# Mutating a helical minibinder against L-methionine sulfoximine/L-methionine sulfone acetyltransferase

The target, L-methionine sulfoximine/L-methionine sulfone acetyltransferase: MIIQDATAADLPAILAIYNDAVQHTTAIWNETLVDLGNRQAWLNERTAAGFPVLVAHSDTGEVLGYASYGTWRAIEGFRHTVEHSVYVRSDQRGQGLGPLLMHALIERAQAAGLHVMVAAIESGNSASIRLHERLGFVTTGQMPQVGRKFGRWLDLTFMQLMLHPERSEA

The starting binder, 65 residues long: MTLSEQYEEKALSYFEAYRRLDALEDRAEREGTAESKAAFREALRENREIWREIKGIYKRMRREA

The predicted pose of the binder on its target:
Amino acid sequence: MIIQDATAADLPAILAIYNDAVQHTTAIWNETLVDLGNRQAWLNERTAAGFPVLVAHSDTGEVLGYASYGTWRAIEGFRHTVEHSVYVRSDQRGQGLGPLLMHALIERAQAAGLHVMVAAIESGNSASIRLHERLGFVTTGQMPQVGRKFGRWLDLTFMQLMLHPERSEA
Amino acid sequence: MTLSEQYEEKALSYFEAYRRLDALEDRAEREGTAESKAAFREALRENREIWREIKGIYKRMRREA
């Protein structure tokens, strides 16, 4: 298993992982499935903006998961802060692949000189919250009932990671 | 060993350590004893050491790519 930058050849697998998350999880608060053109446009936009899309490939070349970061808020003052997403293929969850993808993504953000990485996690997703805590993210806020999916209200937990802790409180 | 082979070896170690860490955290939450909490803290320290090694290998692989 190896982590690499995504190419167009990875898009069918990325699409399948994305749509599975839309259909079956609270990782994405959209309820509408997307097509290959949507994920092609997304990859093109991330690449043009200089944001990475990382893919975990198995020994046989299967895509096991992916991660990316991008703009947190489109206002100039937030330009040093990014928000990430990480998705693991449903049959690969709970094995440590998410943390490994996040480790690689964090290293890319640090190398890019970014200041903060934000995680926005459905508050009932204790596994994801624990994963982020182990990576050094700290919970910074909760917003009750700001989302809706599966016929229920969803609470949002924000967490953040200071990408260069030596610079933040010196 | 090549950097790619070193990365793969450490990734396998990380997956094993991660599953053990989850089990020990669940035990500490269930039992609440000083012993179970200490075992969890030790496993967390071990997991962090493996992470530092993977981070170093990954950075070297990026520089050489």

The site is largely helical. At its center, target P99 and L100 form a nonpolar patch beside the loop residues Q95 and G96. Target R130 and R134 make one end positively charged, while I2, E107 and R108 lie toward the other. The binder's first helix sets Y14, F15 and Y18 over the center and D22 and E25 against the positive end; its second helix brings Y58 and K59 to target E107.

All structures and changes in binding here come from prediction, not measurement. Each step mutates the baseline, the best design so far, and is compared with it.

## Step 1: R62A

The R62A variant is built from the starting design and is predicted to bind neither more strongly nor more weakly. Binder R62, late in helix 2, rests against target R108, a like charge. Alanine gives up both the contact and the likely repulsion, which may roughly cancel. The baseline stays.

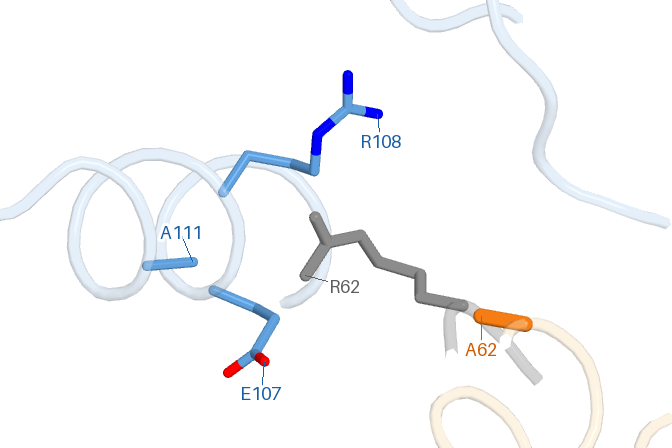
R62A, with the old side chain in gray, the new one in orange, and target E107, R108 and A111 in blue. These views use one predicted model apiece and draw its polar contacts as dashes; some don't hold up in repeat predictions, and the text doesn't count them.

## Step 2: E8L, M61R and R62Q

Consider E8L with M61R and R62Q, a combination that tends to worsen predicted binding. In the baseline, binder E8 in helix 1 lies near target D59, while M61 and R62 in helix 2 touch target I2 and R108, respectively. The variant cannot be placed reliably on the target. A charge beside nonpolar I2 may be costly, but this step cannot separate the mutations. None is kept.

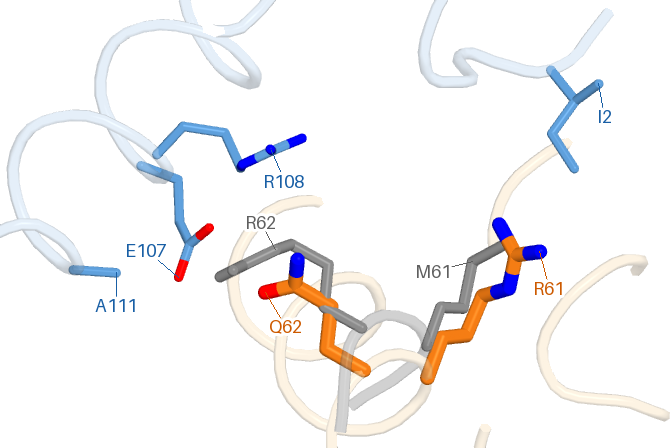
R62Q and M61R overlaid on the baseline pose, near target I2, E107 and R108.

## Step 3: E8L

Swapping in E8L alone is expected to leave a weaker binder. Removing a negative charge near target D59 looks helpful, yet the binding mode becomes uncertain, and the contacts do not explain why. E8L could account for the previous loss by itself. E8 stays.

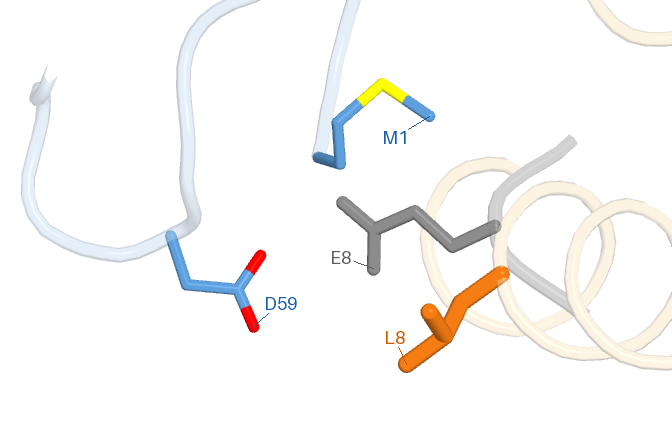
E8L beside target M1 and D59.

## Step 4: Y14L and K55R

With Y14L and K55R, predicted binding is probably looser than the baseline's. Binder Y14 lies against target P99, and K55 in helix 2 only grazes target Q110. Leucine shrinks the first side chain and arginine enlarges the second, but without a dependable model of the complex, neither can be blamed. Both are set aside.

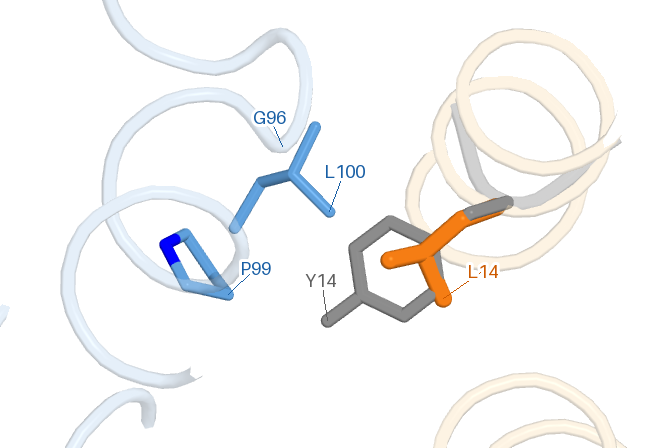
Y14L overlaid on the baseline pose, with target G96, P99 and L100.

## Step 5: S4R

Built from the baseline, the S4R variant is predicted to be the stronger binder. Serine, near the start of helix 1, scarcely reaches target I2, whereas the longer arginine lies against it. Contacts also form between binder Y7 and target I3, binder Y18 and target Q95, and binder E25 and target R130, so the gain may reflect better seating of the whole helix. S4R enters the baseline.

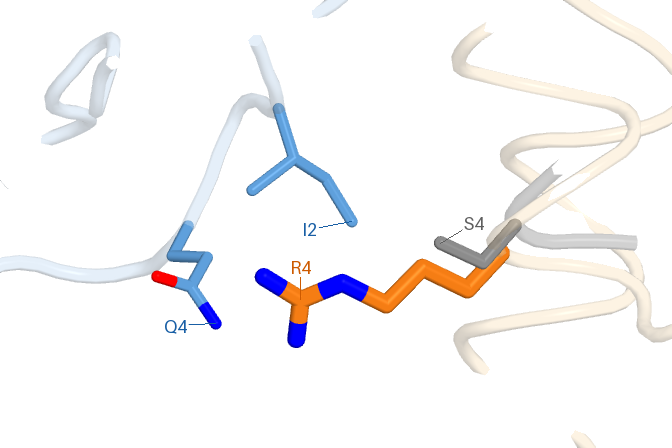
S4R beside target I2 and Q4.

## Step 6: R4Y, E8Y and F15W

Consider R4Y, E8Y and F15W, which together tend to worsen modelled binding greatly. Binder F15 normally nestles among target M1, G96, L97 and L100, where tryptophan may be too large. However, the side chains facing target I2 and D59 change too, and no trustworthy arrangement emerges to settle the cause. The baseline is unchanged.

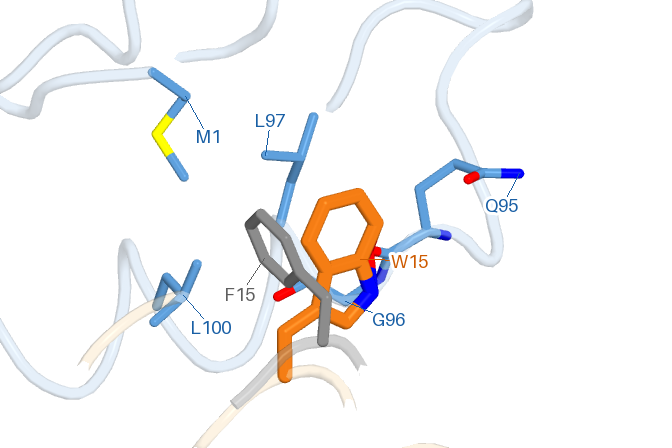
F15W among target M1, Q95, G96, L97 and L100.

## Step 7: E25Y

Swapping in E25Y is predicted to leave a far weaker binder. Binder E25 forms salt bridges with target R130 and R134. Neutral tyrosine cannot replace these, and the variant has no clear placement, which suggests that negative charge helps anchor this end of helix 1. E25 is retained.

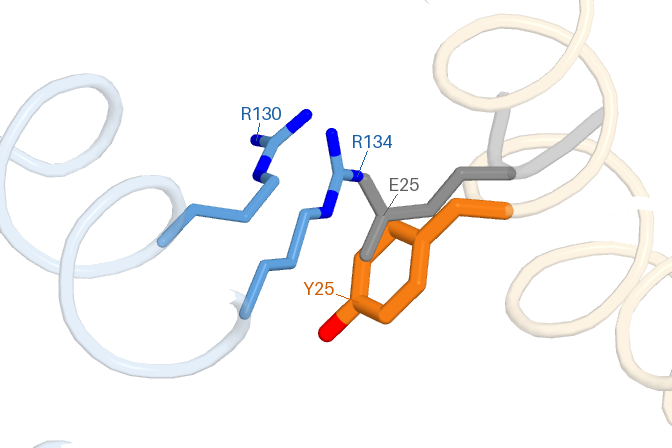
E25Y facing target R130 and R134.

## Step 8: Y14H, R48A and K55A

With Y14H, R48A and K55A, computed binding is probably much looser. In the baseline, binder Y14 covers target G96 and P99, binder K55 hydrogen-bonds to target Q110, and R48 in helix 2 has no lasting partner. A more polar ring over the central patch or the loss of that hydrogen bond could each hurt, but the variant's structure is too uncertain to say. All are dropped.

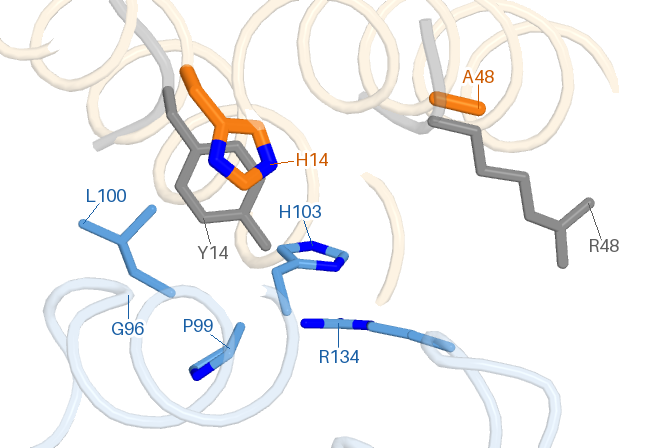
Y14H and R48A overlaid on the baseline pose, with target G96, P99, L100, H103 and R134.

## Step 9: L12Y, N47F and W51F

The variant carrying L12Y, N47F and W51F is predicted to be much the stronger binder. In helix 1, Y12 hydrogen-bonds to target D59, where leucine had no regular partner. In helix 2, W51 touched target H103, and the smaller F51 reaches P99 and L100 as well, perhaps fitting the nonpolar patch better. Binder F47, like the asparagine it replaces, makes no persistent contact in this model.

Nearby, binder Y14 gains a hydrogen bond to the backbone of target G96, while binder Y18 leaves target P99. The credit belongs to the set, and all three mutations join the baseline.

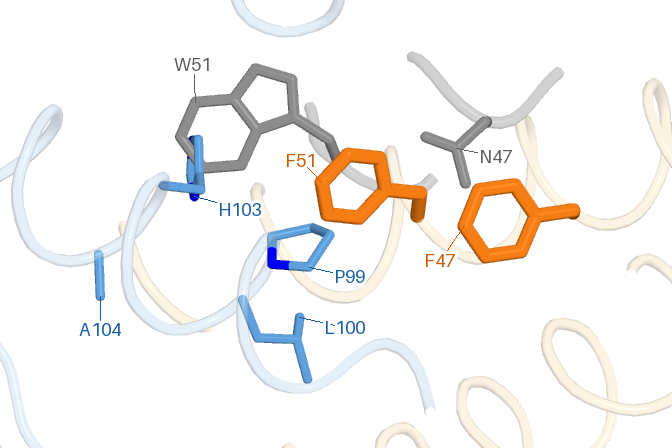
W51F and N47F, with target P99, L100, H103 and A104.

## Step 10: R4E and Y14L

Consider R4E with Y14L, a pair that tends to improve predicted binding greatly. Binder E4 lets go of target I2, so that contact appears dispensable here. Binder L14 gives up tyrosine's hydrogen bond to target G96 and settles on P99 and L100, a natural match for an aliphatic side chain. Binder Y7 now leans on target H103 and hydrogen-bonds to it.

Y14L was part of a predicted loss in step 4, so either its companion mutation or the surrounding sequence presumably matters. Both R4E and Y14L are carried forward.

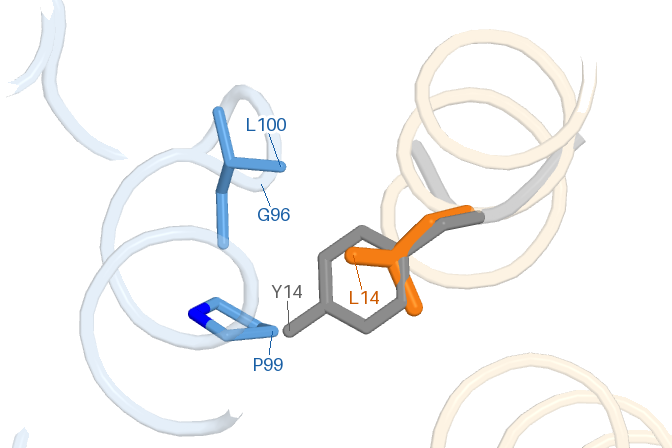
Y14L with target G96, P99 and L100, the previous binder overlaid on the new pose.

## Step 11: Y7N and E25M

Swapping in Y7N and E25M is expected to weaken binding sharply. Asparagine may be too short to take over binder Y7's hold on target H103, and methionine has no charge to offer target R130 and R134. The complex is poorly defined, and either mutation could be responsible. Neither is adopted.

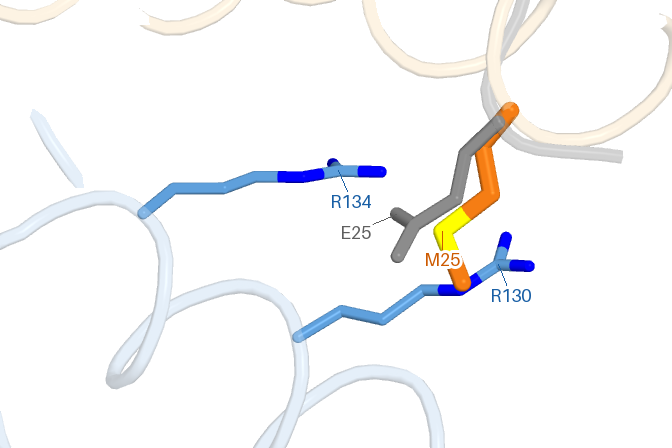
E25M overlaid on the baseline pose, near target R130 and R134.

## Step 12: E25R, L44K and I54R

With E25R, L44K and I54R, modelled binding is probably far looser. In the baseline, binder E25 pairs with the target arginines, while L44 and I54 in helix 2 touch target R134 and H103, respectively. Although target E133 is near, extra positive charge around R130 and R134 is plausibly repelled. No reliable structure confirms this, and the baseline stands.

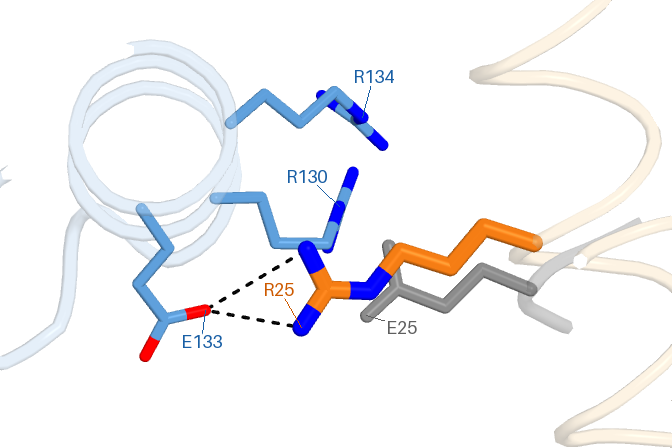
E25R near target R130, E133 and R134.

## Step 13: L44Y and K59V

Built from the baseline, the variant with L44Y and K59V is predicted to be the weaker binder. Both helix 2 positions keep their partners, target R134 and E107, respectively. Elsewhere, binder R48 shifts a hydrogen bond from the backbone of target E133 to that of L135, and binder F51 loses target I106. Helix 2 may sit less well, though the contacts give no clear cause. The pair is discarded.

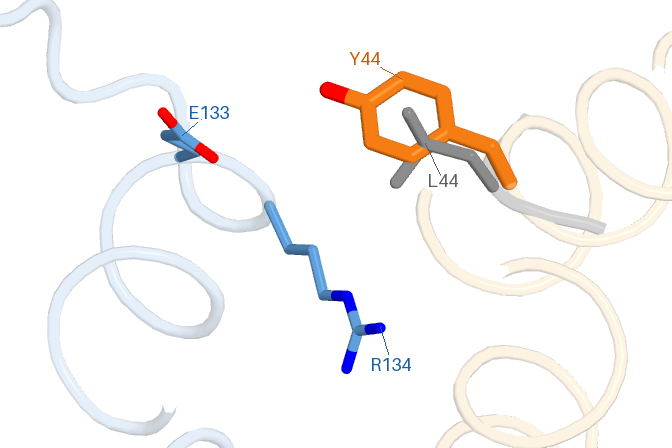
L44Y beside target E133 and R134.

## Step 14: Y18G and E25I

Consider Y18G and E25I, which together tend to worsen computed binding severely. Binder Y18 spans target G96, P99, L131 and R134 and hydrogen-bonds to the last. Glycine removes that side chain and generally destabilizes helices, while isoleucine cannot form binder E25's salt bridges. Either could explain why the variant finds no convincing fit. Y18 and E25 remain.

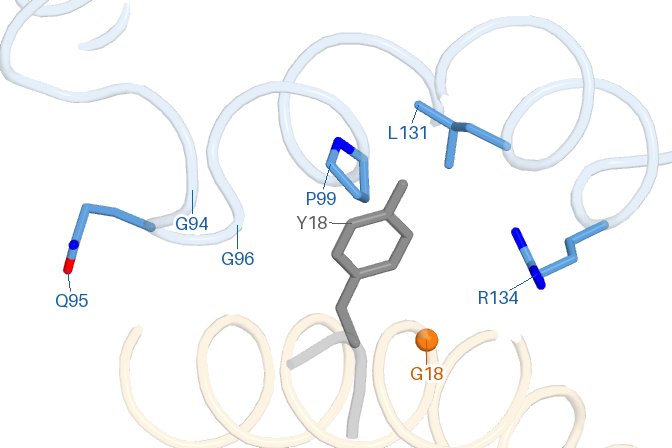
Y18G among target Q95, G96, P99, L131 and R134.

## Step 15: D22F

Swapping in D22F is predicted to leave a weaker binder. Binder D22, about a helical turn from E25, also forms salt bridges with target R130 and R134. Phenylalanine finds no stable partner there. New contacts from binder E4 and E8 to target I2 apparently do not make up for the lost charge pairing, and D22 is kept.

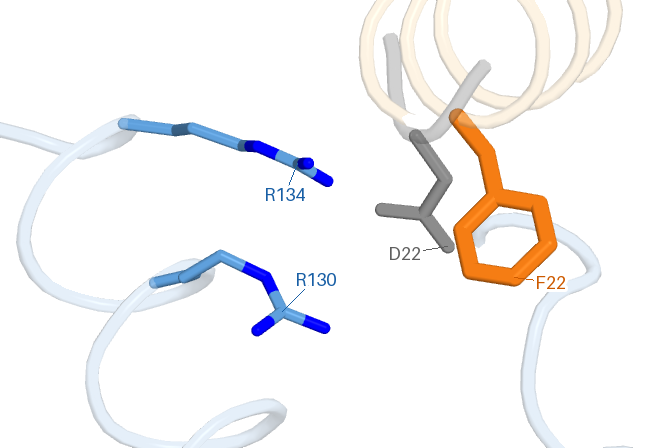
D22F near target R130 and R134.

## Step 16: D22R, L44N and F47V

With D22R, L44N and F47V, predicted binding is probably much looser. D22R reverses a charge facing the target arginines, and L44N puts a polar group where leucine met target R134. In the current baseline, binder F47 touches target P99, R134 and L135, a span valine is unlikely to cover. Each is a plausible cost, but the variant's position is unresolved. None is retained.

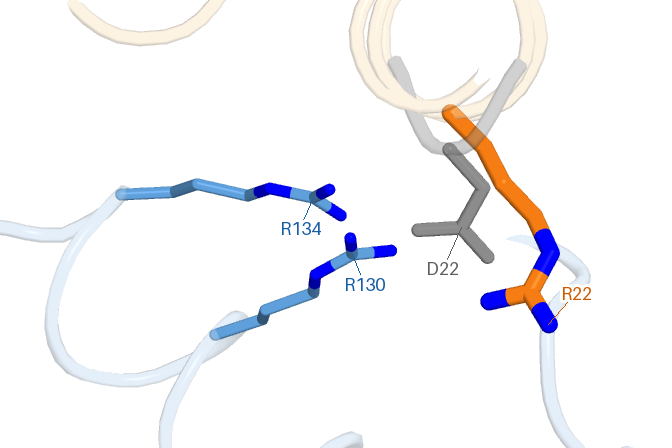
D22R overlaid on the baseline pose, facing target R130 and R134.

## Step 17: R48Y

The R48Y variant is predicted to be much weaker toward the target than the baseline. Binder R48 hydrogen-bonds to the backbone of target E133 and R134. Tyrosine keeps those bonds and adds contact with target R134 and L135, so its own contacts do not explain the loss. Arginine's charge may better suit the carbonyls at the end of this target helix. Binder Y18 also loses its hydrogen bond to target R134, and binder R19 leaves target Q95. R48 stays.

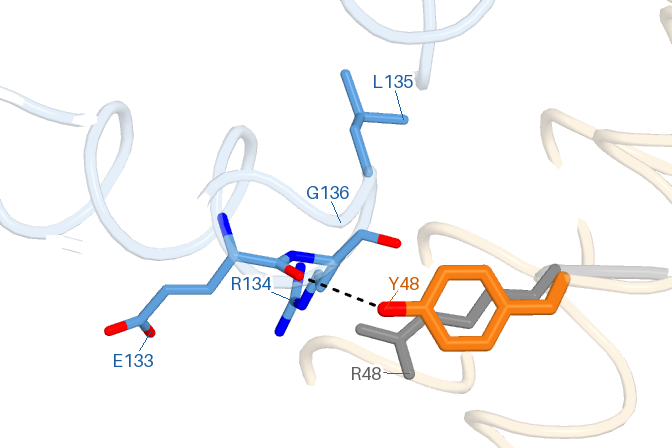
R48Y beside target E133, R134, L135 and G136.

## Step 18: Y7N

Consider Y7N alone, which tends to worsen predicted binding greatly. Binder Y7 offers target H103 both an aromatic surface and a hydrogen bond. Asparagine can hydrogen-bond, but probably lacks the reach and surface needed, and the binding mode becomes uncertain. Y7N could therefore explain step 11 by itself, leaving the effect of E25M unknown. Y7 stays.

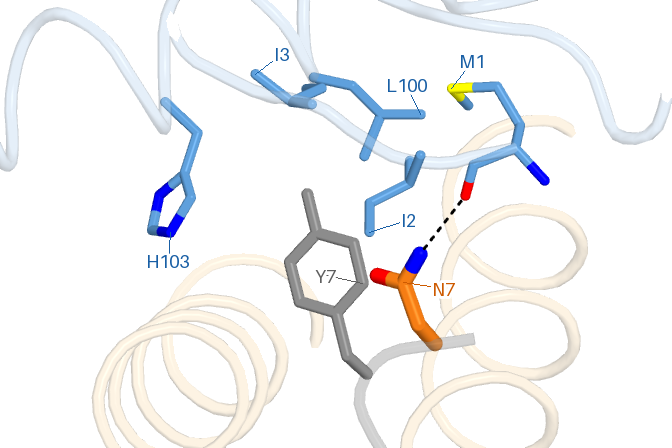
Y7N with target M1, I2, I3, L100 and H103.

## The best design and what the target favors

The best design overall is the baseline set in step 10: MTLEEQYEEKAYSLFEAYRRLDALEDRAEREGTAESKAAFREALREFREIFREIKGIYKRMRREA

It differs from the start by S4E, L12Y, Y14L, N47F and W51F. It is predicted to bind far more strongly, and its interface is modelled with confidence.

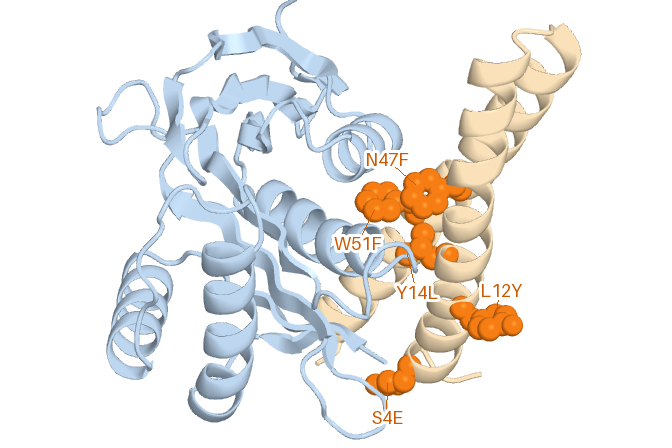
The final complex, with the target in pale blue, the binder in pale orange, and side chains that differ from the start as orange spheres.

At the center, the predictions favor nonpolar and aromatic side chains: binder L14, F15, Y18, F47 and F51 together cover the surface around target P99 and L100. Their support comes from contacts and combined mutations, so individual contributions remain uncertain. Target H103 is best served by tyrosine at binder position 7, with F51, I54, K55 and Y58 also gathered around it.

At target R130 and R134, the predictions favor acidic partners, namely binder D22 and E25, joined at R130 by binder D26 and E29. They also favor arginine at binder position 48, hydrogen-bonded to the backbone of target E133 and R134. Binder position 4 needs no lasting contact in the best design, and position 62 tolerates alanine in the starting one.

The predictions disfavor replacing binder D22 or E25 with neutral or positive side chains, shortening Y7, and placing leucine at position 8 or tyrosine at 48. More tentatively, they argue against enlarging F15 or stripping away Y18's side chain.